User: The target is the uncharacterized N-acetyltransferase YdfB from Bacillus subtilis.

Target sequence: MSVLQELTKKKYSSLKTMFDDKYCPTFVYSILDQTIPGAVYADDQTFPKSFFIGTESGIYFIAGDQGNRDFHDFIAGYYEEQVKSSKRFTLFSSSDTWDSVLKPILKDDLNQMRRAAFSYQPKSFKKTLQLPKGLVLKRIDEDIISHSTAFNSAYYEEYWNSVSQFASKGFGFAVLHGNHVVSECTSIFLGHNRAEMDIYTLEEYRGLGLAYCVANRFIAFCMENGIVPSWDCDICNNSSIALAAKLGFKTVTEYTIYYSG

Starting nanobody, numbered sequentially along the chain: QVQLQESGGGLVQAGGSLRLSCTTSGLTSRILFLSWFRQAPGEEREFVGAIARNTGYTDYADSVKGRFTISRDNAKNTFYLQMNSLKTEDTAVYYCAALLYDGLGSHGAYAYWGQGTQVTVSS

The predicted pose of the binder on its target:
């Protein structure tokens, strides 16, 4: 029986060239860059053909040889343990052809979500940072995190392992009204010079163009620093899709994720 | 979607203790974290602390650090705020709030709020 092997971190740089950027989630690159903790499991240390890559927070990616039954058994066991422990299990795959493999493995109440991936069109960039009077746009720091309703310390613990790791390696922008954080755009993941965007605006501050302003500032920072902004969301999230289009993103693919819950 | 119900408020003497509960229902598996806020009369709403649903990581405002503890019972879909060494300035309406995720992160996902529970600390 083939035994799954955790790859040594020295192998991570060579793995970055093995995945198609179009279908590889940003968190995979975050792990391979060692920006966040995670693990890479493969069928072989030298010539791997099958991969299972995961964060410590329950987000996983599967790619490669779909006929490897050792990976099927491994994934089934992983899923069962996460459900038993009431932990997050969210699974990305390298293509929709995994559907026929994953459904028998993951069985019962596994949910599906269809997501869209977007590509930013740099020629679409417009430098317009006009805020309503009394609002200020600032780069997210530890003080802003301590006053945030959405992207607070618990958020950065989940996706970055710590606030200090985000403060060191990540970036984001917030709109403040007095001491209140009312709109934010942050890098949920950063890897391979790609920053995946996440965004939140307080309900009572919606309709004022704040999400556009803070996301536009985020994109400006990306362009100034040679970073590619990335946008993915649920295809049913109409407001996220509309904002992406206004910012200059275009849909490039759709894909399915699987999640417990 | 998600419904939040606080309980456990009341009158307590300074130096005393009180435990608040926040019971959640609905899409509870999508809760990213739960936060406690408070609001005293004539003041703005103030962050008290938060707990991540998946990891149990906690963080607290400086004004309550060392006196308040947040915990969770995922099996009961309930979160707790244990308040010790209470001071008169802790008098407020306490709210729980939950942020849900949009498959991965928030992307404008909803924050849900409870109705609030009164805590009164007498001297």
């Amino acid at each position: 029986m083939s035994v799954l092997q955790e790859l040594t971190k020295k192998k991570y740089s060579s793995l970055k060239t093995m995945f198609d950027d179009k279908y590889c989630p940003t968190f995979v690159y975050s792990i391979l860059d060692q920006t966040i903790p995670g693990a890479v499991y493969a069928d072989d240390q030298t010539f791997p053909k099958s991969f299972f890559i995961g964060t410590e927070s329950g987000i996983y990616f599967i790619a490669g040889d779909q006929g490897n039954r050792d990976f099927h058994d491994f994934i089934a066991g992983y899923y069962e343990e996460q459900v038993k422990s009431s932990k997050r299990f969210t699974l990305f795959s390298s293509s929709d052809t995994w559907d026929s493999v994953l459904k028998p493995i993951l069985k019962d109440d596994l949910n599906q979500m269809r997501r869209a991936a977007f590509s930013y069109q740099p020629k679409s960039f417009k430098k317009t940072l006009q805020l309503p009077k009394g609002l200020v746009l600032k780069r997210i720091d530890e003080d802003i995190i301590s006053h945030s309703t959405a992207f607070n310390s618990a958020y950065y613990e989940e996706y970055w392992n710590s606030v200090s790791q985000f403060a060191s390696k990540g970036f984001g922008f917030a709109v403040l009204h007095g001491n209140h954080v009312v709109s934010e755009c942050t890098s949920i993941f950063l890897g391979h010079n790609r920053a995946e965007m996440d965004i939140y605006t307080l309900e009572e501050y919606r309709g004022l163009g704040l999400a556009y302003c803070v996301a536009n500032r985020f994109i400006a920072f990306c362009m100034e620093n040679g970073i590619v902004p990335s946008w993915d969301c649920d295809i049913c999230n109409n407001s996220s899709i509309a904002l992406a289009a206004k910012l200059g993103f275009k849909t490039v693919t759709e894909y399915t994720i699987y999640y417990s819950g | 979607q998600v419904q939040l119900q606080e309980s456990g408020g009341g009158l307590v003497q300074a130096g005393g203790s009180l435990r608040l509960s926040c019971t959640t229902s609905g899409l509870t598996s999508r809760i990213l974290f739960l936060s406690w806020f408070r609001q005293a009369p004539g003041e703005e709403r103030e962050f008290v602390g938060a707990i991540a649903r998946n990891t149990g990581y906690t963080d607290y405002a400086d004004s309550v650090k060392g006196r308040f503890t947040i915990s969770r019972d995922n099996a009961k879909n309930t979160f707790y705020l244990q308040m010790n060494s209470l001071k008169t300035e802790d008098t407020a309406v306490y709210y729980c709030a939950a942020l849900l995720y949009d498959g991965l992160g928030s992307h404008g996902a909803y924050a849900y709020w409870g109705q609030g529970t009164q805590v009164t600390v007498s001297s």

Model: All structures and changes in binding discussed here are computed predictions, unconfirmed by measurement.

User: Would the A52D variant be a stronger or a weaker candidate for binding the target?

Model: Weaker, by prediction. The binder's Ala52, in CDR2, only grazes target Ala154. With aspartate there, no reliable binding arrangement emerges, so the cause is uncertain, though a negative charge may sit badly near target Glu157 and Glu158. The starting design remains the baseline.

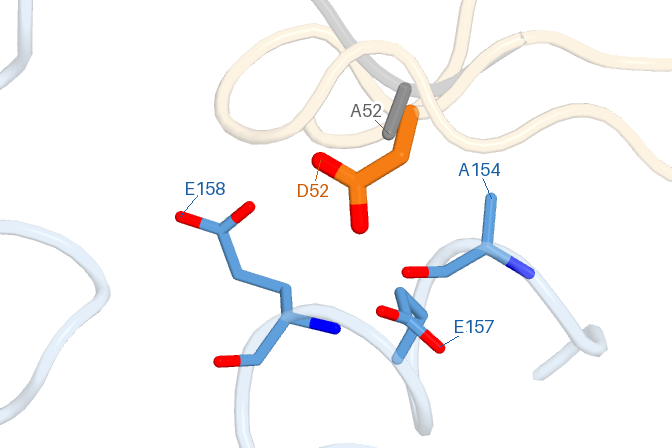
A52D overlaid on the earlier pose, with the old side chain gray, the new one orange, and target Ala154, Glu157 and Glu158 blue. Only one of the repeated predictions is pictured each time, with dashes for its possible hydrogen bonds; only those that persist from model to model count as bonds in the text.

User: Categorise Y101S: affinity-enhancing, affinity-reducing, or affinity-neutral.

Model: Affinity-enhancing, as modelled. This CDR3 position has only marginal contact with target Arg88, whether tyrosine or serine. Elsewhere, binder Arg30 gains a salt bridge with target Asp234, while binder Asp59 stops resting against target Ser153. Removing the bulky ring may let the loops settle differently, but the local contacts don't explain the gain. Y101S joins the baseline.

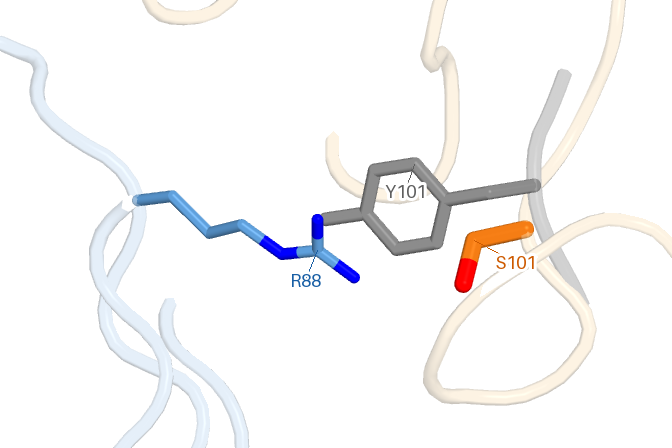
Y101S beside target Arg88.

User: How does H107K look for binding?

Model: Unremarkable, with predicted binding about unchanged. In CDR3, lysine keeps histidine's hydrogen bonds to the backbone of target Met197 and Asp232, its main-chain bonds to Asp198 and Asn237, and its contact with Trp231. It gives up packing against target Asp198 and Cys233 and the bond to Ser240. New contacts from binder Phe33 to target Glu158 and binder Glu44 to target His180 may compensate. The baseline keeps His107.

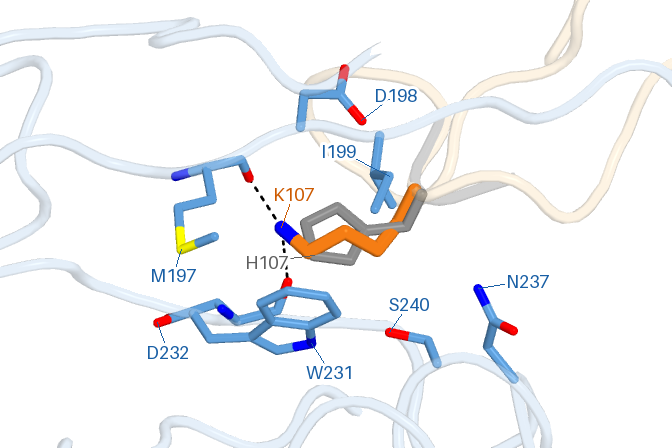
H107K among target Met197, Asp198, Trp231, Asp232 and Ser240.

User: Is R30Y+S106N an upgrade?

Model: No, a predicted downgrade. In CDR1, Tyr30 stays against target Tyr259 but trades arginine's Asp234 salt bridge and Met113 contact for packing against Arg88 and Ser260. In CDR3, Ser106 hydrogen-bonds to target Asp198 and the Ile199 backbone, whereas asparagine merely brushes Asp198 and Asn237. Either loss of polar contacts could be responsible, and neither mutation is kept.

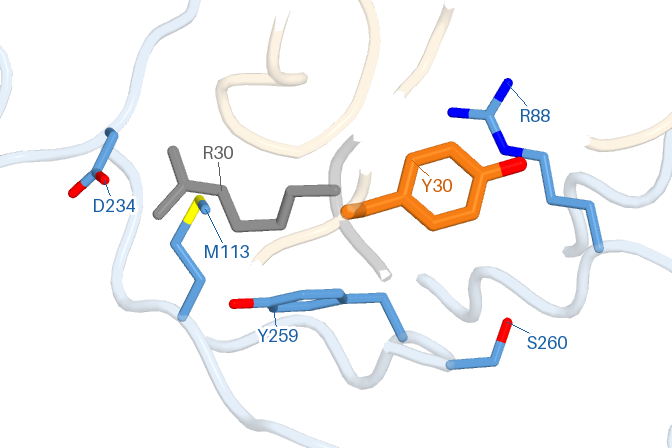
R30Y with target Arg88, Met113, Asp234, Tyr259 and Ser260.

User: How would L104F change the binder's engagement with the target?

Model: It leaves modelled engagement about the same. Leu104 in CDR3 sits against a hydrophobic patch formed by target Ile59, Phe92 and Phe189, while its backbone bonds to Arg88 and Tyr159. Phenylalanine retains all this and also reaches target Ile188, Glu196 and Asp232. The site apparently has room for a ring, but pressing one against acidic groups may add little. Leu104 stays.

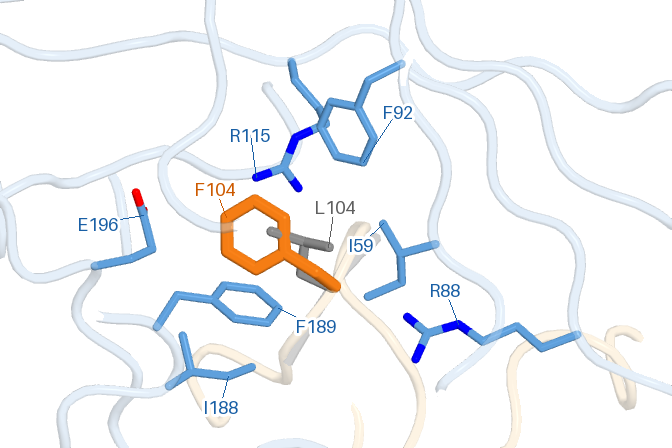
L104F among target Ile59, Phe92, Ile188, Phe189 and Glu196.

User: Would H107Y make a stronger or a weaker candidate?

Model: Much weaker, the prediction suggests. The binder loses histidine's hydrogen bonds to target Met197, Asp232 and Ser240, and the tyrosine lies against Ile199, Ser239, Ser240 and Leu243 instead. Binder Leu104 and Ser106 also lose bonds, to target Arg88 and Asp198 respectively. Since flexible lysine is tolerated, the larger rigid ring probably cannot fit where histidine does and disturbs the loop. The baseline is unchanged.

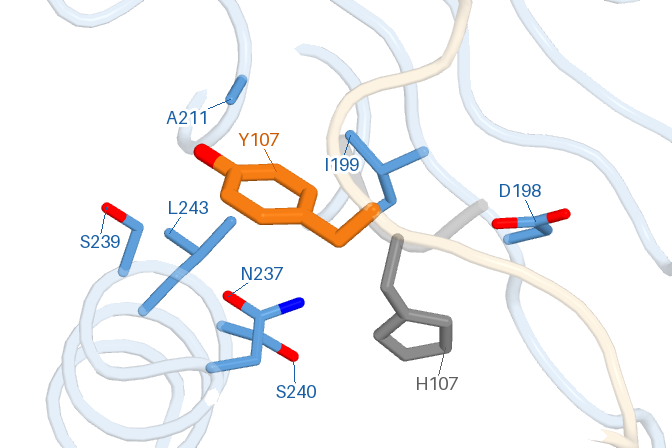
H107Y with target Ile199, Asn237, Ser239, Ser240 and Leu243.

User: Is D102N affinity-enhancing, affinity-reducing, or affinity-neutral?

Model: It is predicted to reduce affinity. Asp102 in CDR3 forms a salt bridge with target Arg115, packs against Cys233 and Asp234, and hydrogen-bonds to Asn237 and the Asp234 backbone. Asparagine keeps none of this and only skims target Met113. The two side chains are similar in size, so the negative charge likely holds this network together. Asp102 stays.

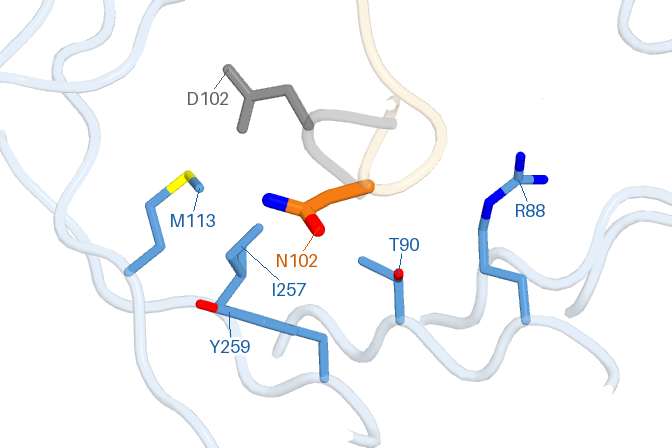
D102N with the old binder overlaid on the new pose, near target Arg88, Met113 and Tyr259.

User: How does G105K look for binding?

Model: Poor; computed binding deteriorates. Gly105 in CDR3 makes little contact, whereas lysine forms salt bridges with target Glu196 and Asp232 and packs against Ile188 and Asp198. However, it also approaches the positive target Arg115, and binder Leu104 and Ser106 lose their bonds to target Arg88 and Ile199 respectively. Repulsion and loop distortion may outweigh the new salt bridges. Gly105 stays.

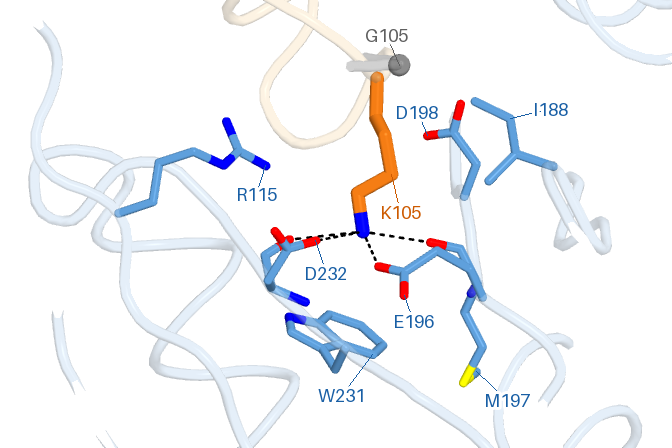
G105K among target Arg115, Ile188, Glu196, Asp198 and Asp232.

User: Is G103V an upgrade?

Model: No, a large downgrade in the predictions. The backbone of CDR3's Gly103 hydrogen-bonds to target Arg88. Valine exchanges that for packing against target Ile59, Thr90, Phe92 and Ile257, while binder Leu104 loses its own Arg88 bond and binder Arg30 its salt bridge. Glycine probably permits a backbone shape that branched valine resists. The baseline keeps Gly103.

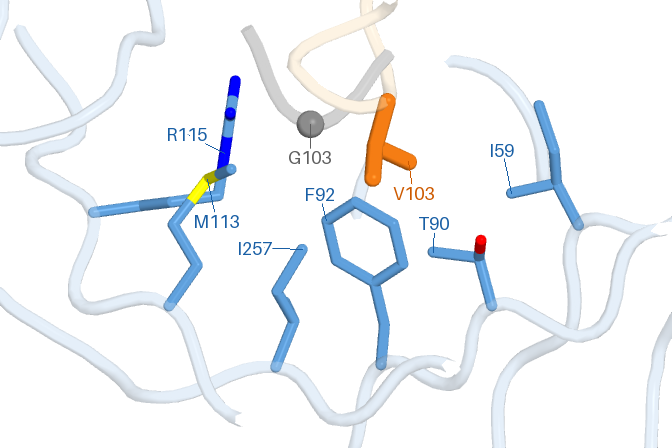
G103V with target Ile59, Thr90, Phe92 and Ile257.

User: How would S106L+H107E change engagement with the target?

Model: It is expected to strengthen engagement. Binder Leu106 gives up serine's side-chain hydrogen bonds, keeps the backbone bond to target Asp198, and nestles against Ala150, Phe151 and Tyr155. Binder Glu107 retains bonds to target Asp198 and Ser240 but sheds histidine's packing. Further along, binder Ala109 and Tyr110 gain contact with target Tyr200 and Glu203 respectively, although binder Arg30 loses its salt bridge and Gly108 its backbone bond to target Ile199.

Covering a largely aromatic surface with leucine is a plausible benefit, but neither mutation can be credited alone. Both enter the baseline.

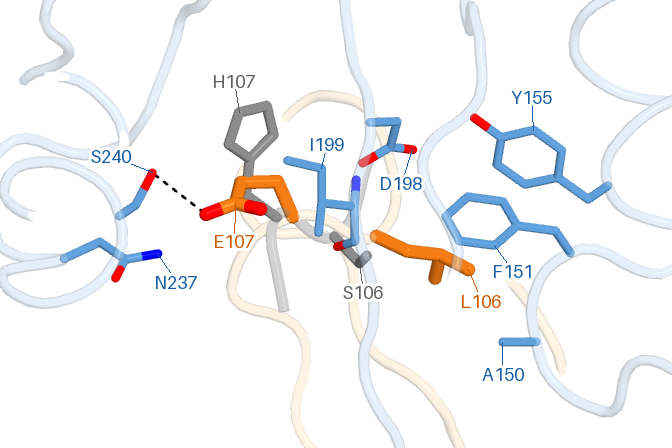
S106L+H107E with target Ala150, Phe151, Tyr155, Asp198 and Ser240.

User: Would the A52L variant be a stronger or a weaker candidate?

Model: Far weaker, as computed. Binder Ala52 lightly touches target Ala154 and Glu158, while leucine presses against Glu157 and Glu158. Binder Asn54 loses its hydrogen bond to that Glu158, and binder Leu99 loses contact with target Tyr200. Aspartate also fares poorly here, suggesting that the position needs a small side chain. Ala52 stays.

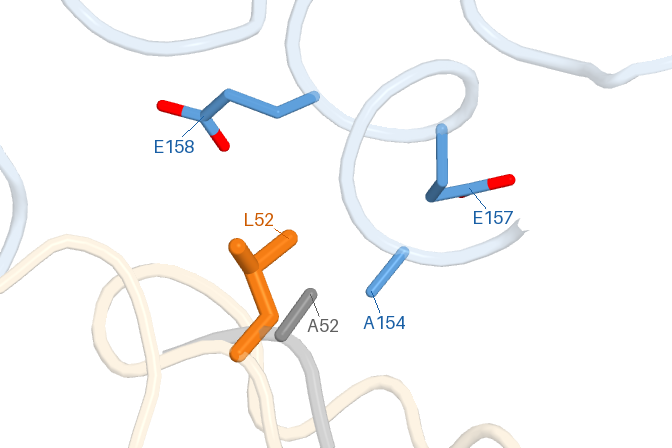
A52L beside target Ala154, Glu157 and Glu158.

User: How would you categorise L99M for affinity?

Model: Strongly affinity-reducing, by prediction. Leu99 in CDR3 contacts target Ala150 and Tyr200, and methionine keeps only Tyr200. Binder Ser29 and Tyr110 also come away from target Gly261 and Glu203, though binder Arg30 and Asp59 gain contacts. Leucine's branched shape may brace the loop better, but these modest changes don't fully explain so large a drop. Leu99 stays.

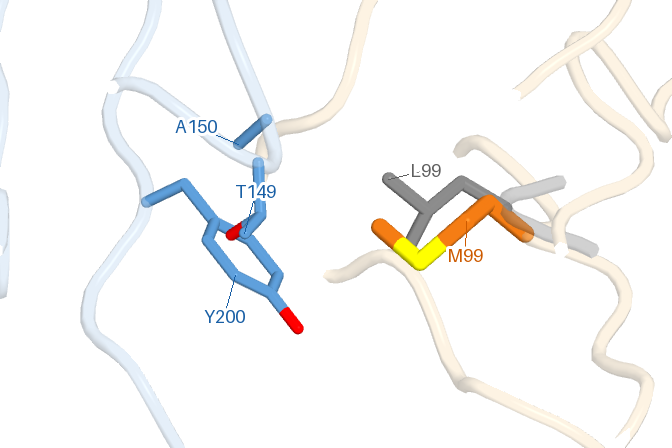
L99M with target Thr149, Ala150 and Tyr200.

User: How does Y57K look for binding?

Model: Poor, with binding expected to weaken. Tyr57 in CDR2 lies across target Ser153, Ala154 and Glu157 on a helix. Lysine adds a salt bridge to Glu157 but loses Ser153, and binder Gly103 loses its bond to target Arg88. A broad ring seems to suit this surface better than a charge pair does. The baseline keeps Tyr57.

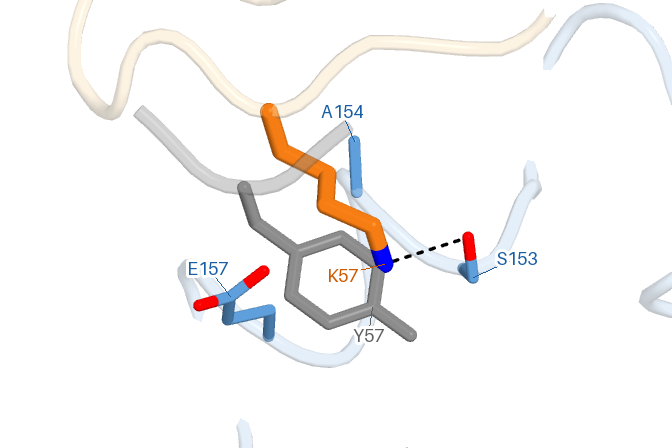
Y57K against target Ser153, Ala154 and Glu157.

User: Is L99M+L104I an upgrade?

Model: No, a large predicted downgrade. Binder Met99 again lacks the contact with target Ala150, while binder Ile104 reproduces leucine's packing and backbone bonds. The binder shifts on the target, and its Asn54 and Glu107 lose bonds to target Glu158 and Asp198 respectively. L99M is the likelier cause, given its result alone. Neither mutation is kept.

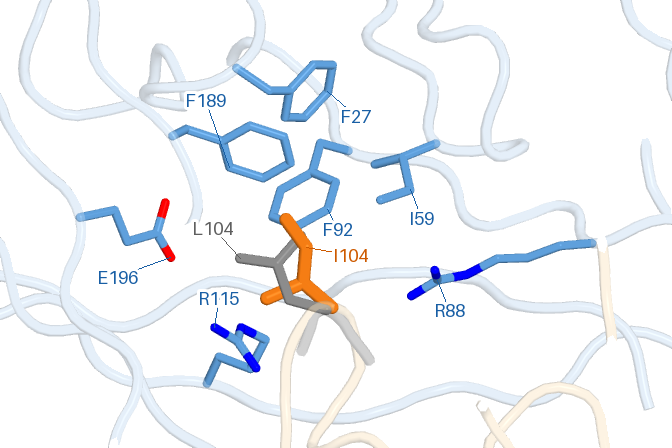
L104I in the double variant, with target Ile59, Arg88, Phe92 and Phe189.

User: How would T55L change the binder's engagement?

Model: It greatly strengthens predicted engagement. Thr55 in CDR2 hardly reaches target Glu158, whereas leucine packs against it. Binder Tyr57 now meets that glutamate too, and binder Asp59 gains contact with target Asn152 and a hydrogen bond to Ser153. Glutamate has a nonpolar stretch beneath its charged tip, and leucine may cover it, seating CDR2 more snugly along the helix. T55L joins the baseline.

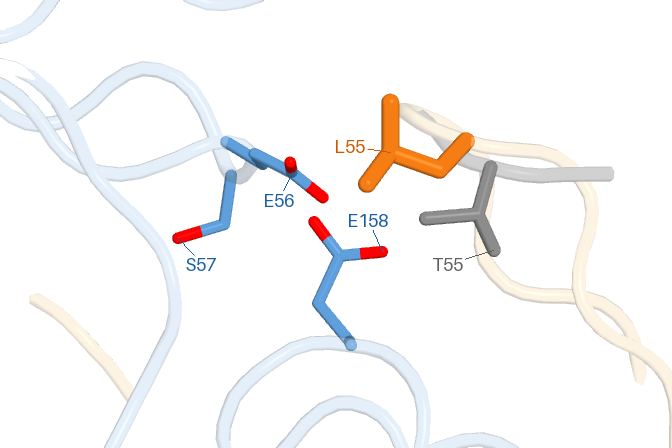
T55L with target Glu56, Ser57 and Glu158.

User: Would L104I alone make a stronger or a weaker candidate?

Model: Neither; it is modelled as about equivalent. Binder Ile104 keeps contact with target Ile59 and Phe92 and adds Phe189. Its backbone still bonds to target Tyr159 but no longer to Arg88. The patch seems to accept several hydrophobic shapes, which further implicates L99M in the earlier pair. Leu104 stays.

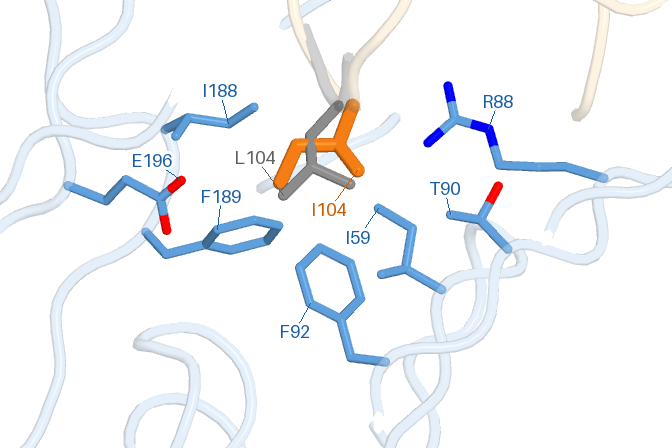
L104I among target Ile59, Arg88, Phe92 and Phe189.

User: Categorise A109G: does it enhance affinity, reduce it, or leave it alone?

Model: It sharply reduces predicted affinity. Ala109 in CDR3 rests on target Tyr200, while glycine only brushes Tyr200 and Arg206. Removing the methyl group takes away that packing and may also make the loop too flexible. Ala109 stays.

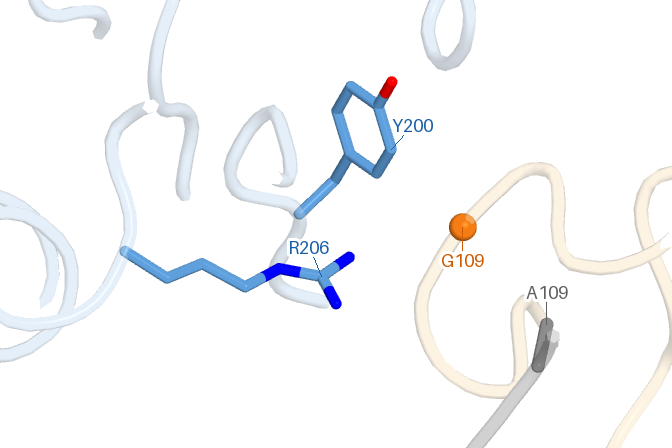
A109G with the old binder overlaid on the new pose, beside target Tyr200 and Arg206.

User: Which design is best overall?

Model: The baseline carrying T55L+Y101S+S106L+H107E. It is predicted to bind far better than the starting nanobody, and its interface is modelled with confidence.

Final sequence: QVQLQESGGGLVQAGGSLRLSCTTSGLTSRILFLSWFRQAPGEEREFVGAIARNLGYTDYADSVKGRFTISRDNAKNTFYLQMNSLKTEDTAVYYCAALLSDGLGLEGAYAYWGQGTQVTVSS

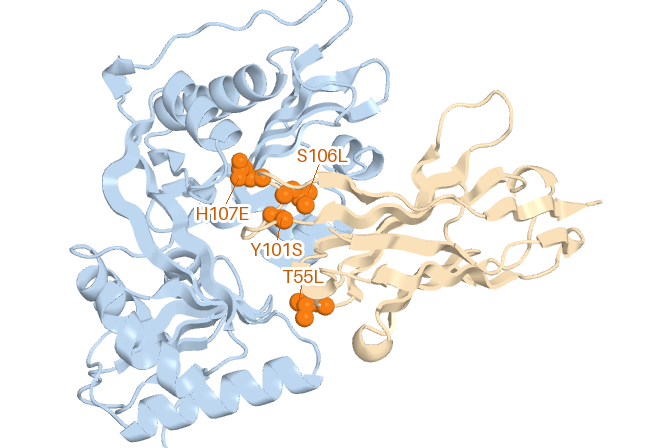
The final complex, with the target pale blue, the binder pale orange, and the side chains changed by T55L+Y101S+S106L+H107E as orange spheres.

User: What does this target want from a binder?

Model: The predictions favor a CDR3 that combines hydrophobic packing with backbone hydrogen bonds to target Arg88, Tyr159 and Asp198. Binder position 104 accepts leucine, isoleucine or phenylalanine against target Ile59 and Phe92. Binder Leu106 and Glu107 are favored as a pair, the first covering target Phe151 and Tyr155, the second bonding to Asn237 and Ser240. Binder Leu99 and Ala109 are worth keeping against target Tyr200, as are the acidic Asp102 and small Ser101 within the loop.

In CDR2, the predictions favor Leu55 and Tyr57 packed around target Glu158, supported by hydrogen bonds from binder Asn54 and Asp59.

They disfavor enlarging binder Ala52, Gly103 or Gly105, neutralising Asp102, and placing lysine at 57, methionine at 99, tyrosine at 107 or glycine at 109. Added salt bridges or packing are not enough in themselves, and need weighing against the contacts that the neighboring residues lose.